# Reading an antibody interface with an acyl carrier protein

The starting design is an antibody Fv seated on a largely acidic patch of helices and loops. Its target is an acyl carrier protein from Peptoniphilaceae.

Target: MRERILQLIADQFGRDVDELEEDMTFVDDLGADSIDIVELVMSIEDEFSIELEEDHLKELSTISDVIEYAKELNIEGE

Starting design: VH: QVQLVQSGAEVKKPGASVKVSCKASGYTFTDYAMSWVRQAPGQGLEWMGVIYSGGSTRYAQKLQGRVTMTTDTSTSTAYMELRSLRSDDTAVYYCARRRFTRLDVWGQGTTVTVSS VL: DIQMTQSPSSLSASVGDRVTITCRASEDIIFGLSWYQQKPGKAPKLLIYATDLLETGVPSRFSGSGSGTDFTLTISSLQPEDFATYYCQQGDSYITFGQGTKLEIK

The two are predicted to dock like this:
Amino acid sequence: MRERILQLIADQFGRDVDELEEDMTFVDDLGADSIDIVELVMSIEDEFSIELEEDHLKELSTISDVIEYAKELNIEGE
Amino acid sequence: QVQLVQSGAEVKKPGASVKVSCKASGYTFTDYAMSWVRQAPGQGLEWMGVIYSGGSTRYAQKLQGRVTMTTDTSTSTAYMELRSLRSDDTAVYYCARRRFTRLDVWGQGTTVTVSS
Amino acid sequence: DIQMTQSPSSLSASVGDRVTITCRASEDIIFGLSWYQQKPGKAPKLLIYATDLLETGVPSRFSGSGSGTDFTLTISSLQPEDFATYYCQQGDSYITFGQGTKLEIK
Repeated sequence: MRERILQLIADQFGRDVDELEEDMTFVDDLGADSIDIVELVMSIEDEFSIELEEDHLKELSTISDVIEYAKELNIEGE
Repeated sequence: QVQLVQSGAEVKKPGASVKVSCKASGYTFTDYAMSWVRQAPGQGLEWMGVIYSGGSTRYAQKLQGRVTMTTDTSTSTAYMELRSLRSDDTAVYYCARRRFTRLDVWGQGTTVTVSS
Repeated sequence: DIQMTQSPSSLSASVGDRVTITCRASEDIIFGLSWYQQKPGKAPKLLIYATDLLETGVPSRFSGSGSGTDFTLTISSLQPEDFATYYCQQGDSYITFGQGTKLEIK
């Protein structure tokens, strides 16, 4: 899950997955706008066949946040 | 219950260094990043930086070069070291657990006084 | 860097009053805003995250709202224990706090 999410982030922002670090922010480091975030969310939802909760998306501002959220989903999904 | 317990108060002279510890309990230490925040007397909150469980760090620009944040996962303890202390570094220093964009659990604070 | 400006810097109010504190960001906030309460001599306590969600154990008289650059914390009926300083915090670009709003009970 972690590696696949990192690859989706890399694809969305035109980066090599090896360039991604957990402390990177979507706004400052990856240059995200709100459209970019919507597109990333859609690609994650498609990849894992899930529907992400809109309220939680408001607080995932770094790569580490997304990875942490993915851990929580995996625990609940089991 | 989740708890962050910090080391005791420090009195330092200008030019010295201080290292504050923050021992975590009640959660899986490596699942969350740790931020450090300070508050000078009568002033607001100032974010100092964050250390992630993988060891990467981000520091506030004004502290770059003077601050080092580390962790010891075997003791579930975070550390913040501030070097080349000045009188305007006098503050209460907090550790705070980062959960997403929020700081949901805070240590009790460590007072650091820098005086000649 | 995103600067956060709170209004007012301080206010006095009576028990039972409705209190509103505002926070304005220098740029649009994508990932929502957090609010903290700090009582004298104590660490800050998280009240609200993601603009309008209450942290566990926070009374429902606290509410948050806003979008873009303008955000509001509201206390619908002020209680004596609400005497404190309140801070907003953005997490889009590192972390920045507002300068604080001191609330005094008349």

Binder residues are marked HC (heavy chain) or LC (light chain), and unmarked residues belong to the target. Numbering runs sequentially along each chain. All structures and binding effects here are computed estimates that await experimental testing.

CDR-H2 lies against the loop holding E22 and D23. CDR-H3 sets HC F100 among E59, L60, D65, E68 and Y69, flanked by arginines that form salt bridges. CDR-H1 reaches E68 and K71, while the light chain covers V27, D28, K58 and S61. Each trial mutates the incumbent, the best design so far, and is compared with it.

## Trial 1: HC Y52N

HC Y52 in CDR-H2 rests against E22, D23 and S64. What happens with a small amide there?

Prediction: Computed binding goes down, and HC Y52 stays. The variant has no reliable placement, but asparagine probably covers too little of the loop.

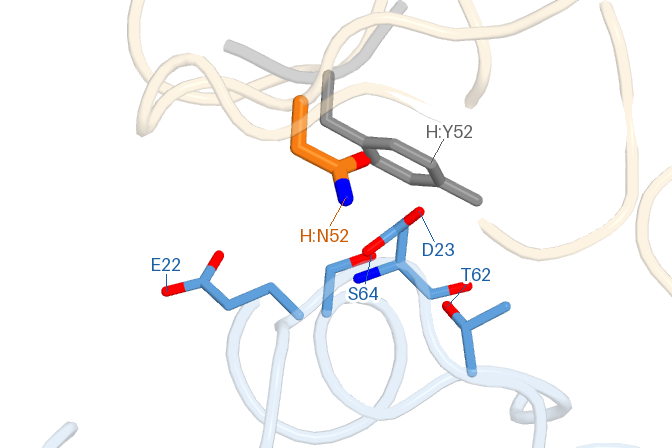
HC Y52N near E22, D23 and S64, with the old side chain gray, the new one orange and target residues blue. Dashes in these pictures mark polar contacts in a single prediction; the text counts only contacts that most of the models share.

## Trial 2: LC D92N

LC D92 in CDR-L3 touches V27. How does removing its charge play out?

Prediction: The mutation is predicted to be harmful and is dropped. The resulting pose is uncertain, and the original contact with valine does not explain a preference for aspartate.

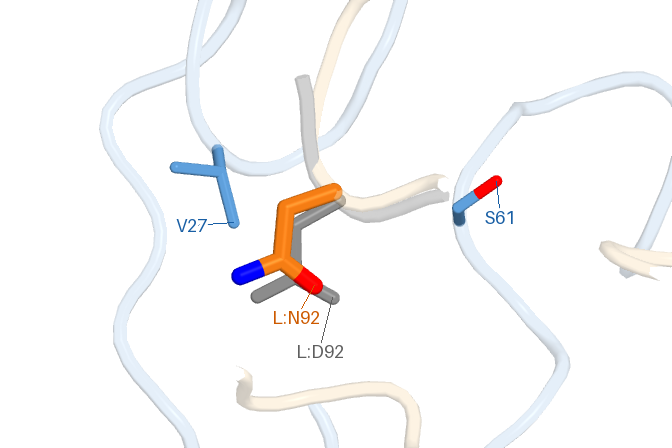
LC D92N beside V27 and S61.

## Trial 3: HC Y52F

HC Y52 meets E22, D23 and S64. What follows if it keeps its ring but loses its hydroxyl?

Prediction: Predicted affinity is higher, making this the incumbent. The ring keeps the same neighbors. HC S56 now touches D23, while LC Y94 meets T25 and hydrogen-bonds to the D23 backbone. Contacts of HC T101 with S61 and LC D92 with V27 lapse. Losing the hydroxyl may let the loops settle more favorably.

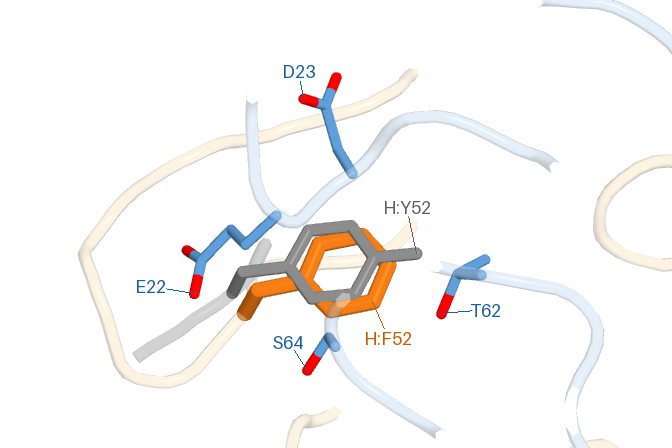
HC Y52F among E22, D23, T62 and S64.

## Trial 4: HC F52R

HC F52 lies against acidic E22 and D23, as well as S64. How does a positive side chain compare?

Prediction: Computed binding falls sharply, so HC F52 remains. No dependable pose emerges. The site seems to value a flat ring over an opposite charge.

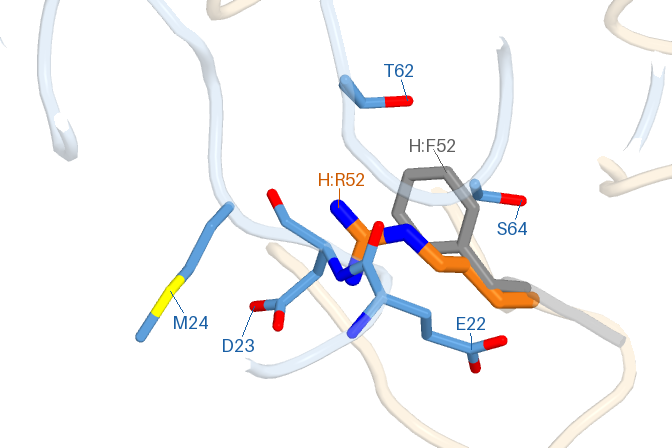
HC F52R near E22, D23 and S64, overlaid on the earlier design's pose.

## Trial 5: HC R98Y, LC F31Y, LC A50R, LC Y94T

HC R98 pairs with D65. LC F31 spans V27, I37 and K58 through S61, and LC A50 touches K58 and E59. LC Y94 engages D23, T25 and D29. What does replacing all four do?

Prediction: The set is predicted to destabilize the complex greatly and is discarded. Its geometry is unresolved. Losing a salt bridge or placing arginine near K58 could contribute, but neither is tested alone here.

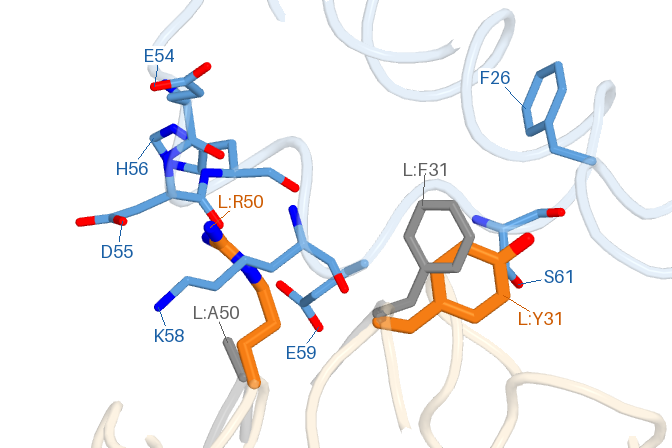
LC F31Y and LC A50R near K58, E59 and S61, overlaid on the earlier design's pose.

## Trial 6: LC S93T

LC S93 hydrogen-bonds to D28. Threonine keeps the hydroxyl and adds a methyl, so how does it fare?

Prediction: It scores far below the incumbent in computed binding and is rejected. With no trustworthy pose, crowding by the methyl is only a guess.

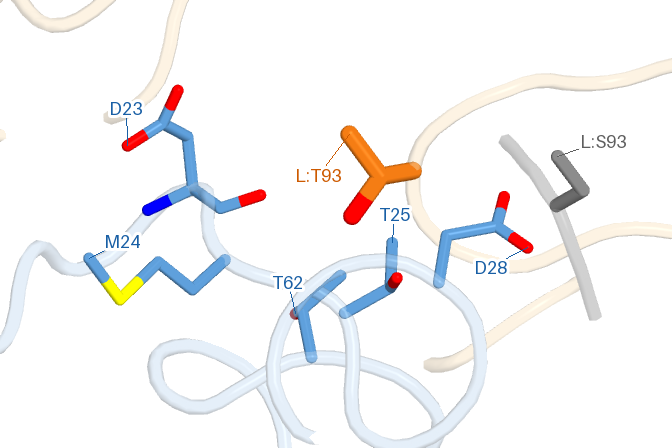
LC S93T near T25 and D28, overlaid on the earlier design's pose.

## Trial 7: HC F52Y, HC S53P, HC R99I, LC Y49F

HC F52 contacts E22, D23 and S64, and HC S53 grazes E22. HC R99 pairs with E72, while framework residue LC Y49 leans on E59. What is the combined effect?

Prediction: Predicted affinity is much lower, and the incumbent stands. The binding mode is unclear. The set restores the less favored tyrosine, constrains CDR-H2 with proline and removes a positive charge, any of which might matter.

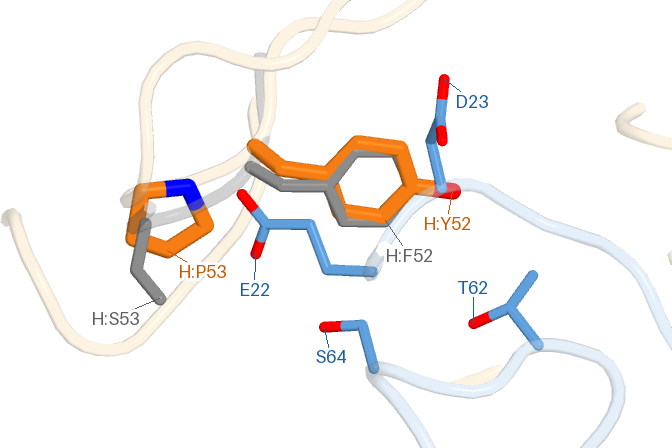
HC F52Y and HC S53P beside E22, D23 and S64.

## Trial 8: HC F52N, HC R99N, HC T101A, HC R102Y

HC F52 covers E22, D23 and S64. HC R99 pairs with E72, HC R102 pairs with E59, and HC T101 makes a backbone hydrogen bond with E59. Where do these mutations lead?

Prediction: Computed binding goes down steeply, and none is kept. The complex cannot be modelled with confidence. Giving up the CDR-H2 ring and two salt bridges together is a plausible cause.

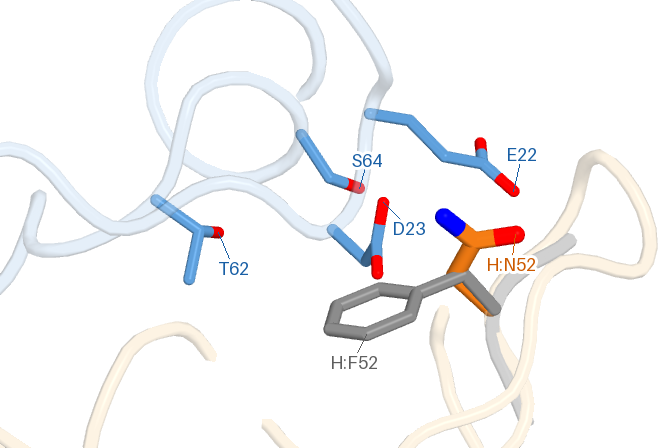
HC F52N near E22, D23 and S64, overlaid on the earlier design's pose.

## Trial 9: HC Y32R, HC G54Y, HC T57R, LC A50D

HC Y32 touches E68, the HC G54 backbone bonds to E22, and HC T57 brushes D23. LC A50 meets K58 and E59. How do three new charges and a ring fare?

Prediction: Together they are predicted to be very harmful and are set aside. No clear pose appears. Replacing glycine might strain CDR-H2, though the blame cannot be assigned.

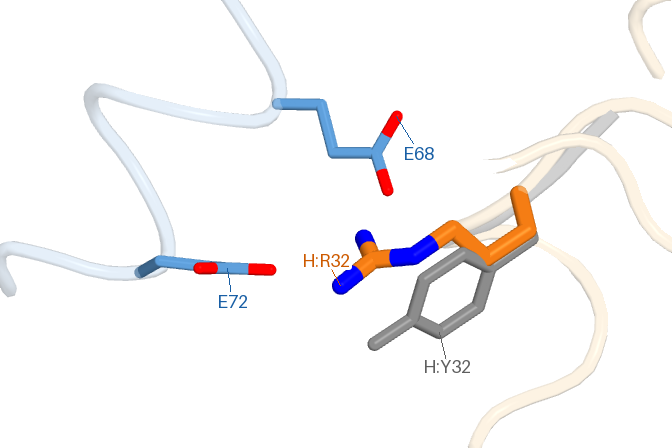
HC Y32R near E68 and E72, overlaid on the earlier design's pose.

## Trial 10: HC R98H

HC R98 in CDR-H3 forms a salt bridge with D65. What does histidine do in its place?

Prediction: Predicted affinity drops a long way, so arginine stays. The placement is uncertain, but histidine is shorter and mostly neutral, and probably cannot sustain the bridge.

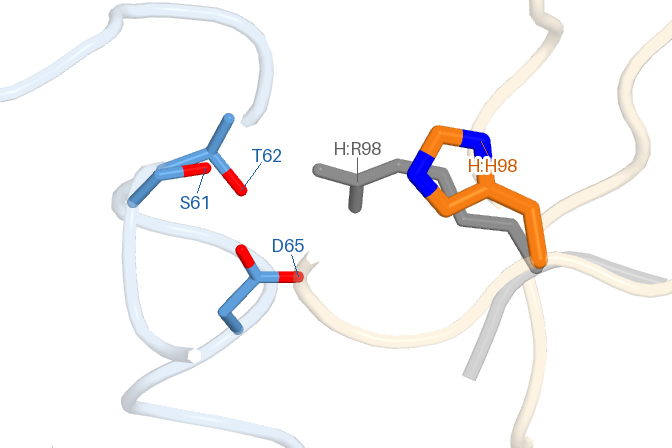
HC R98H near S61, T62 and D65, overlaid on the earlier design's pose.

## Trial 11: HC F52Q

HC F52 sits against E22, D23 and S64. How does a flexible amide compare?

Prediction: The mutation is predicted to destabilize the complex severely and is dropped. Although no firm pose results, glutamine joins asparagine and arginine in suggesting that this position favors a ring.

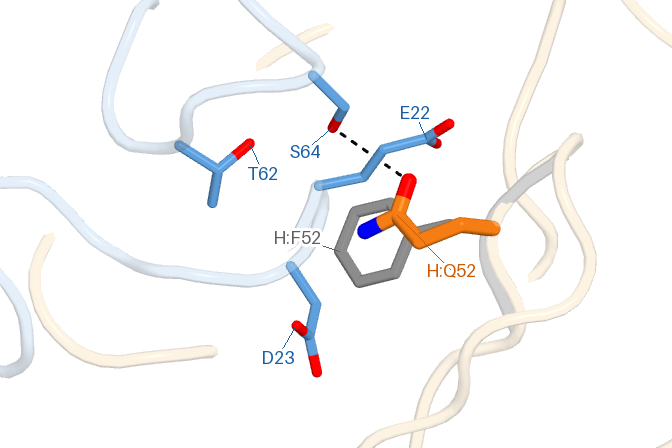
HC F52Q among E22, D23, T62 and S64.

## Trial 12: HC F100M, LC G32Y, LC S93N, LC Y94W

HC F100 nestles among E59, L60, D65, E68, Y69 and E72. LC G32 skims K58, LC S93 bonds to D28, and LC Y94 engages D23, T25 and D29. What comes of reshaping all four?

Prediction: Computed binding goes down, leaving the incumbent in place. The new contacts are unknown. Losing the central ring or enlarging the light-chain residues could each disturb the fit.

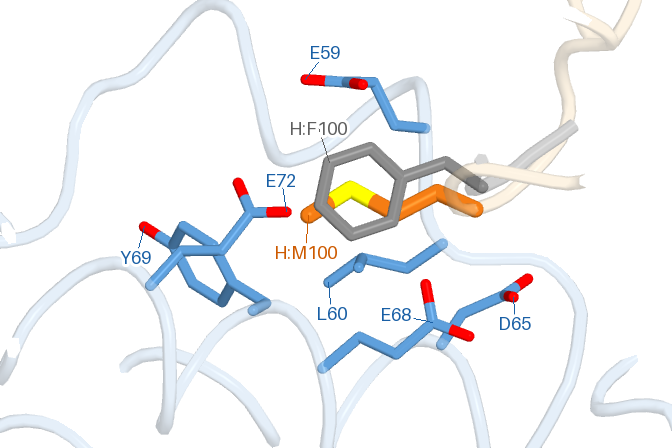
HC F100M among E59, L60, D65, E68, Y69 and E72.

## Trial 13: HC Y32H, HC F100Y, LC F31T, LC L53N

HC Y32 touches E68, and HC F100 lies among E59, L60, D65, E68, Y69 and E72. LC F31 spans V27, I37 and K58 through S61, while LC L53 has no consistent partner. What does this more polar set do?

Prediction: It is predicted to be helpful, and all four mutations enter the incumbent. HC H32 hydrogen-bonds to E68. HC Y100 keeps its setting, reaches H56 and hydrogen-bonds to E72. LC T31 touches only S61, and LC N53 grazes D55.

Elsewhere, LC I30 gains S34, LC D92 regains V27, and LC Y94 loses its bond to D29. The new bonds to glutamates may outweigh the lost packing, but the credit belongs to the group.

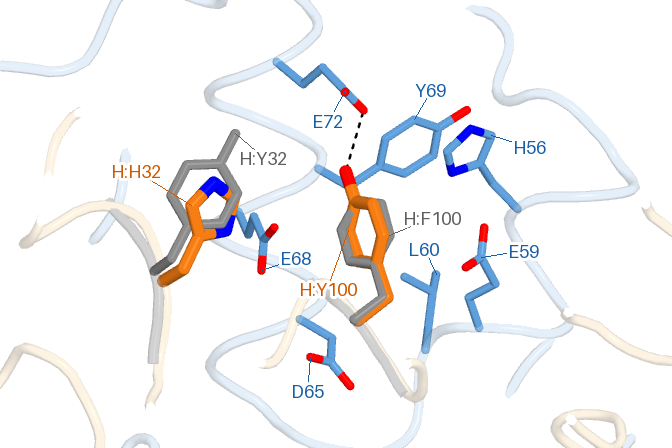
HC F100Y and HC Y32H near H56, E68, Y69 and E72.

## Trial 14: HC R58N

HC R58 in CDR-H2 forms salt bridges with D23 and D29. How does a short, neutral side chain perform?

Prediction: Predicted affinity is far lower, and arginine is retained. HC N58 manages only a hydrogen bond to the D23 backbone, apparently poor compensation for both salt bridges.

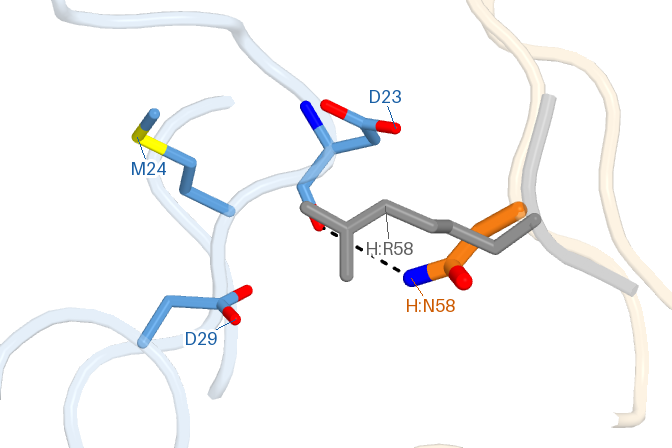
HC R58N beside D23, M24 and D29.

## Trial 15: LC D92S

LC D92 again touches V27. What happens with serine?

Prediction: The variant scores below the incumbent in computed binding and is discarded. LC S92 only brushes T25 and S61, and the hydrogen bonds from LC G91 to S61 and LC S93 to D28 disappear. Aspartate may hold CDR-L3 in shape, which would also fit the asparagine result.

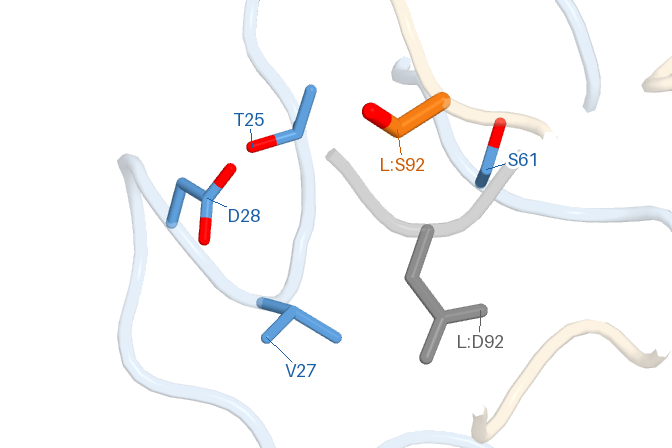
LC D92S near T25, V27, D28 and S61.

## Trial 16: HC H32N

HC H32 in CDR-H1 hydrogen-bonds to E68. How does another hydrogen-bond donor compare?

Prediction: Computed binding goes down, so histidine stays. HC N32 still bonds to E68, and the contacts alone do not explain the decline.

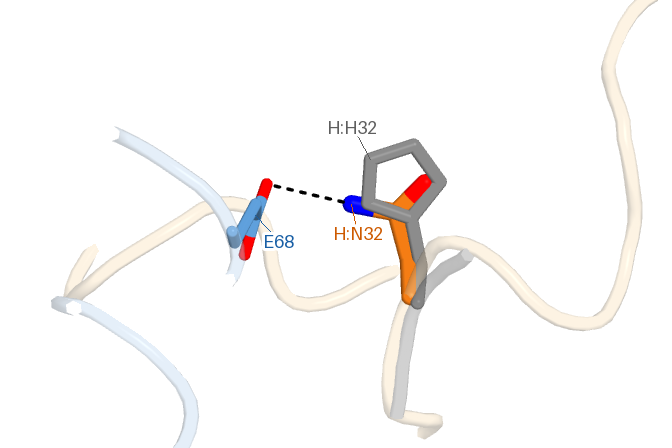
HC H32N beside E68.

## Trial 17: HC S56K

HC S56 in CDR-H2 hydrogen-bonds to E22 and touches D23. What does a long, positive side chain do here?

Prediction: Lysine is predicted to stabilize the complex and joins the incumbent. HC K56 lies along E21, E22 and D23, forming a salt bridge with E21 and a backbone hydrogen bond to E22. Its reach probably recruits an acid that serine leaves unused.

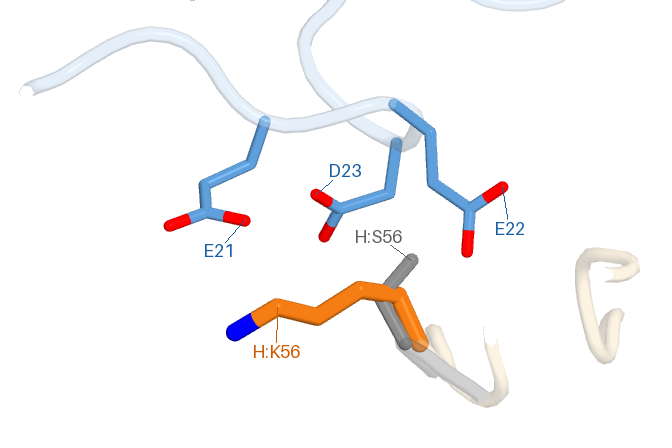
HC S56K along E21, E22 and D23.

## Trial 18: HC D31E

HC D31 in CDR-H1 pairs with K71. What follows when the same charge sits one carbon farther out?

Prediction: The mutation is predicted to be harmful, and aspartate remains. HC E31 loses the salt bridge and merely grazes E68, suggesting that the longer side chain misplaces the charge.

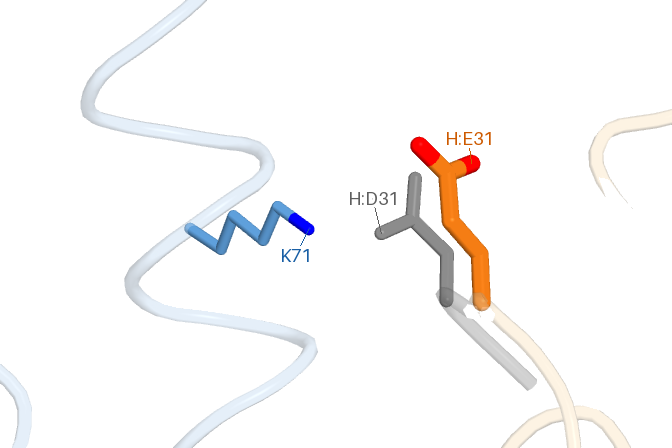
HC D31E with K71.

## The final design

The best design comes from trial 17 and carries HC Y32H, HC Y52F, HC S56K, HC F100Y, LC F31T and LC L53N. Its predicted binding is far stronger than the starting design's, and its modelled interface is moderately confident.

Final design: VH: QVQLVQSGAEVKKPGASVKVSCKASGYTFTDHAMSWVRQAPGQGLEWMGVIFSGGKTRYAQKLQGRVTMTTDTSTSTAYMELRSLRSDDTAVYYCARRRYTRLDVWGQGTTVTVSS VL: DIQMTQSPSSLSASVGDRVTITCRASEDIITGLSWYQQKPGKAPKLLIYATDNLETGVPSRFSGSGSGTDFTLTISSLQPEDFATYYCQQGDSYITFGQGTKLEIK

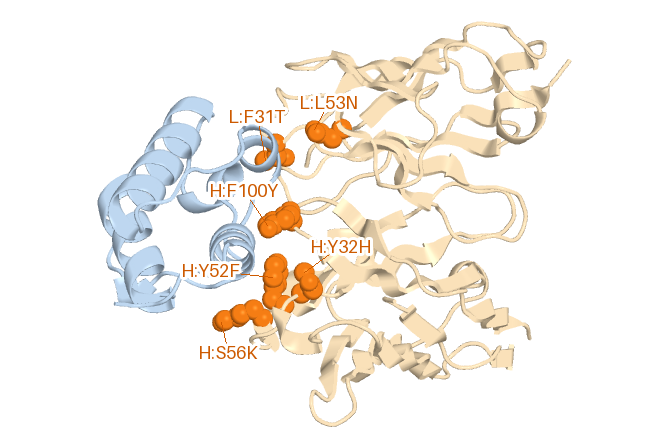
The final complex, with the target pale blue, the binder pale orange and side chains that differ from the start as orange spheres.

## What this target wants

The predictions favor long, positive side chains facing the target's acids: HC K56 at E21, HC R58 at D23 and D29, and HC R98 at D65. HC R99 and HC R102 add bridges to E72 and E59, though neither was mutated alone.

They also favor rings at key positions. HC F52 suits the surface formed by E22, D23 and S64, where tyrosine is less favored. HC Y100 packs between L60 and Y69 and bonds to E72, although its support comes from grouped mutations. Facing E68, HC H32 is preferred to asparagine.

Short polar residues complete the modelled fit: HC D31 for K71, LC S93 for D28, and LC D92 beside V27. The predictions argue against replacing the HC F52 ring with an amide or arginine, neutralizing HC R58 or HC R98, or assuming that a conservative swap is harmless. Even one added carbon at HC D31 or LC S93 lowers computed binding.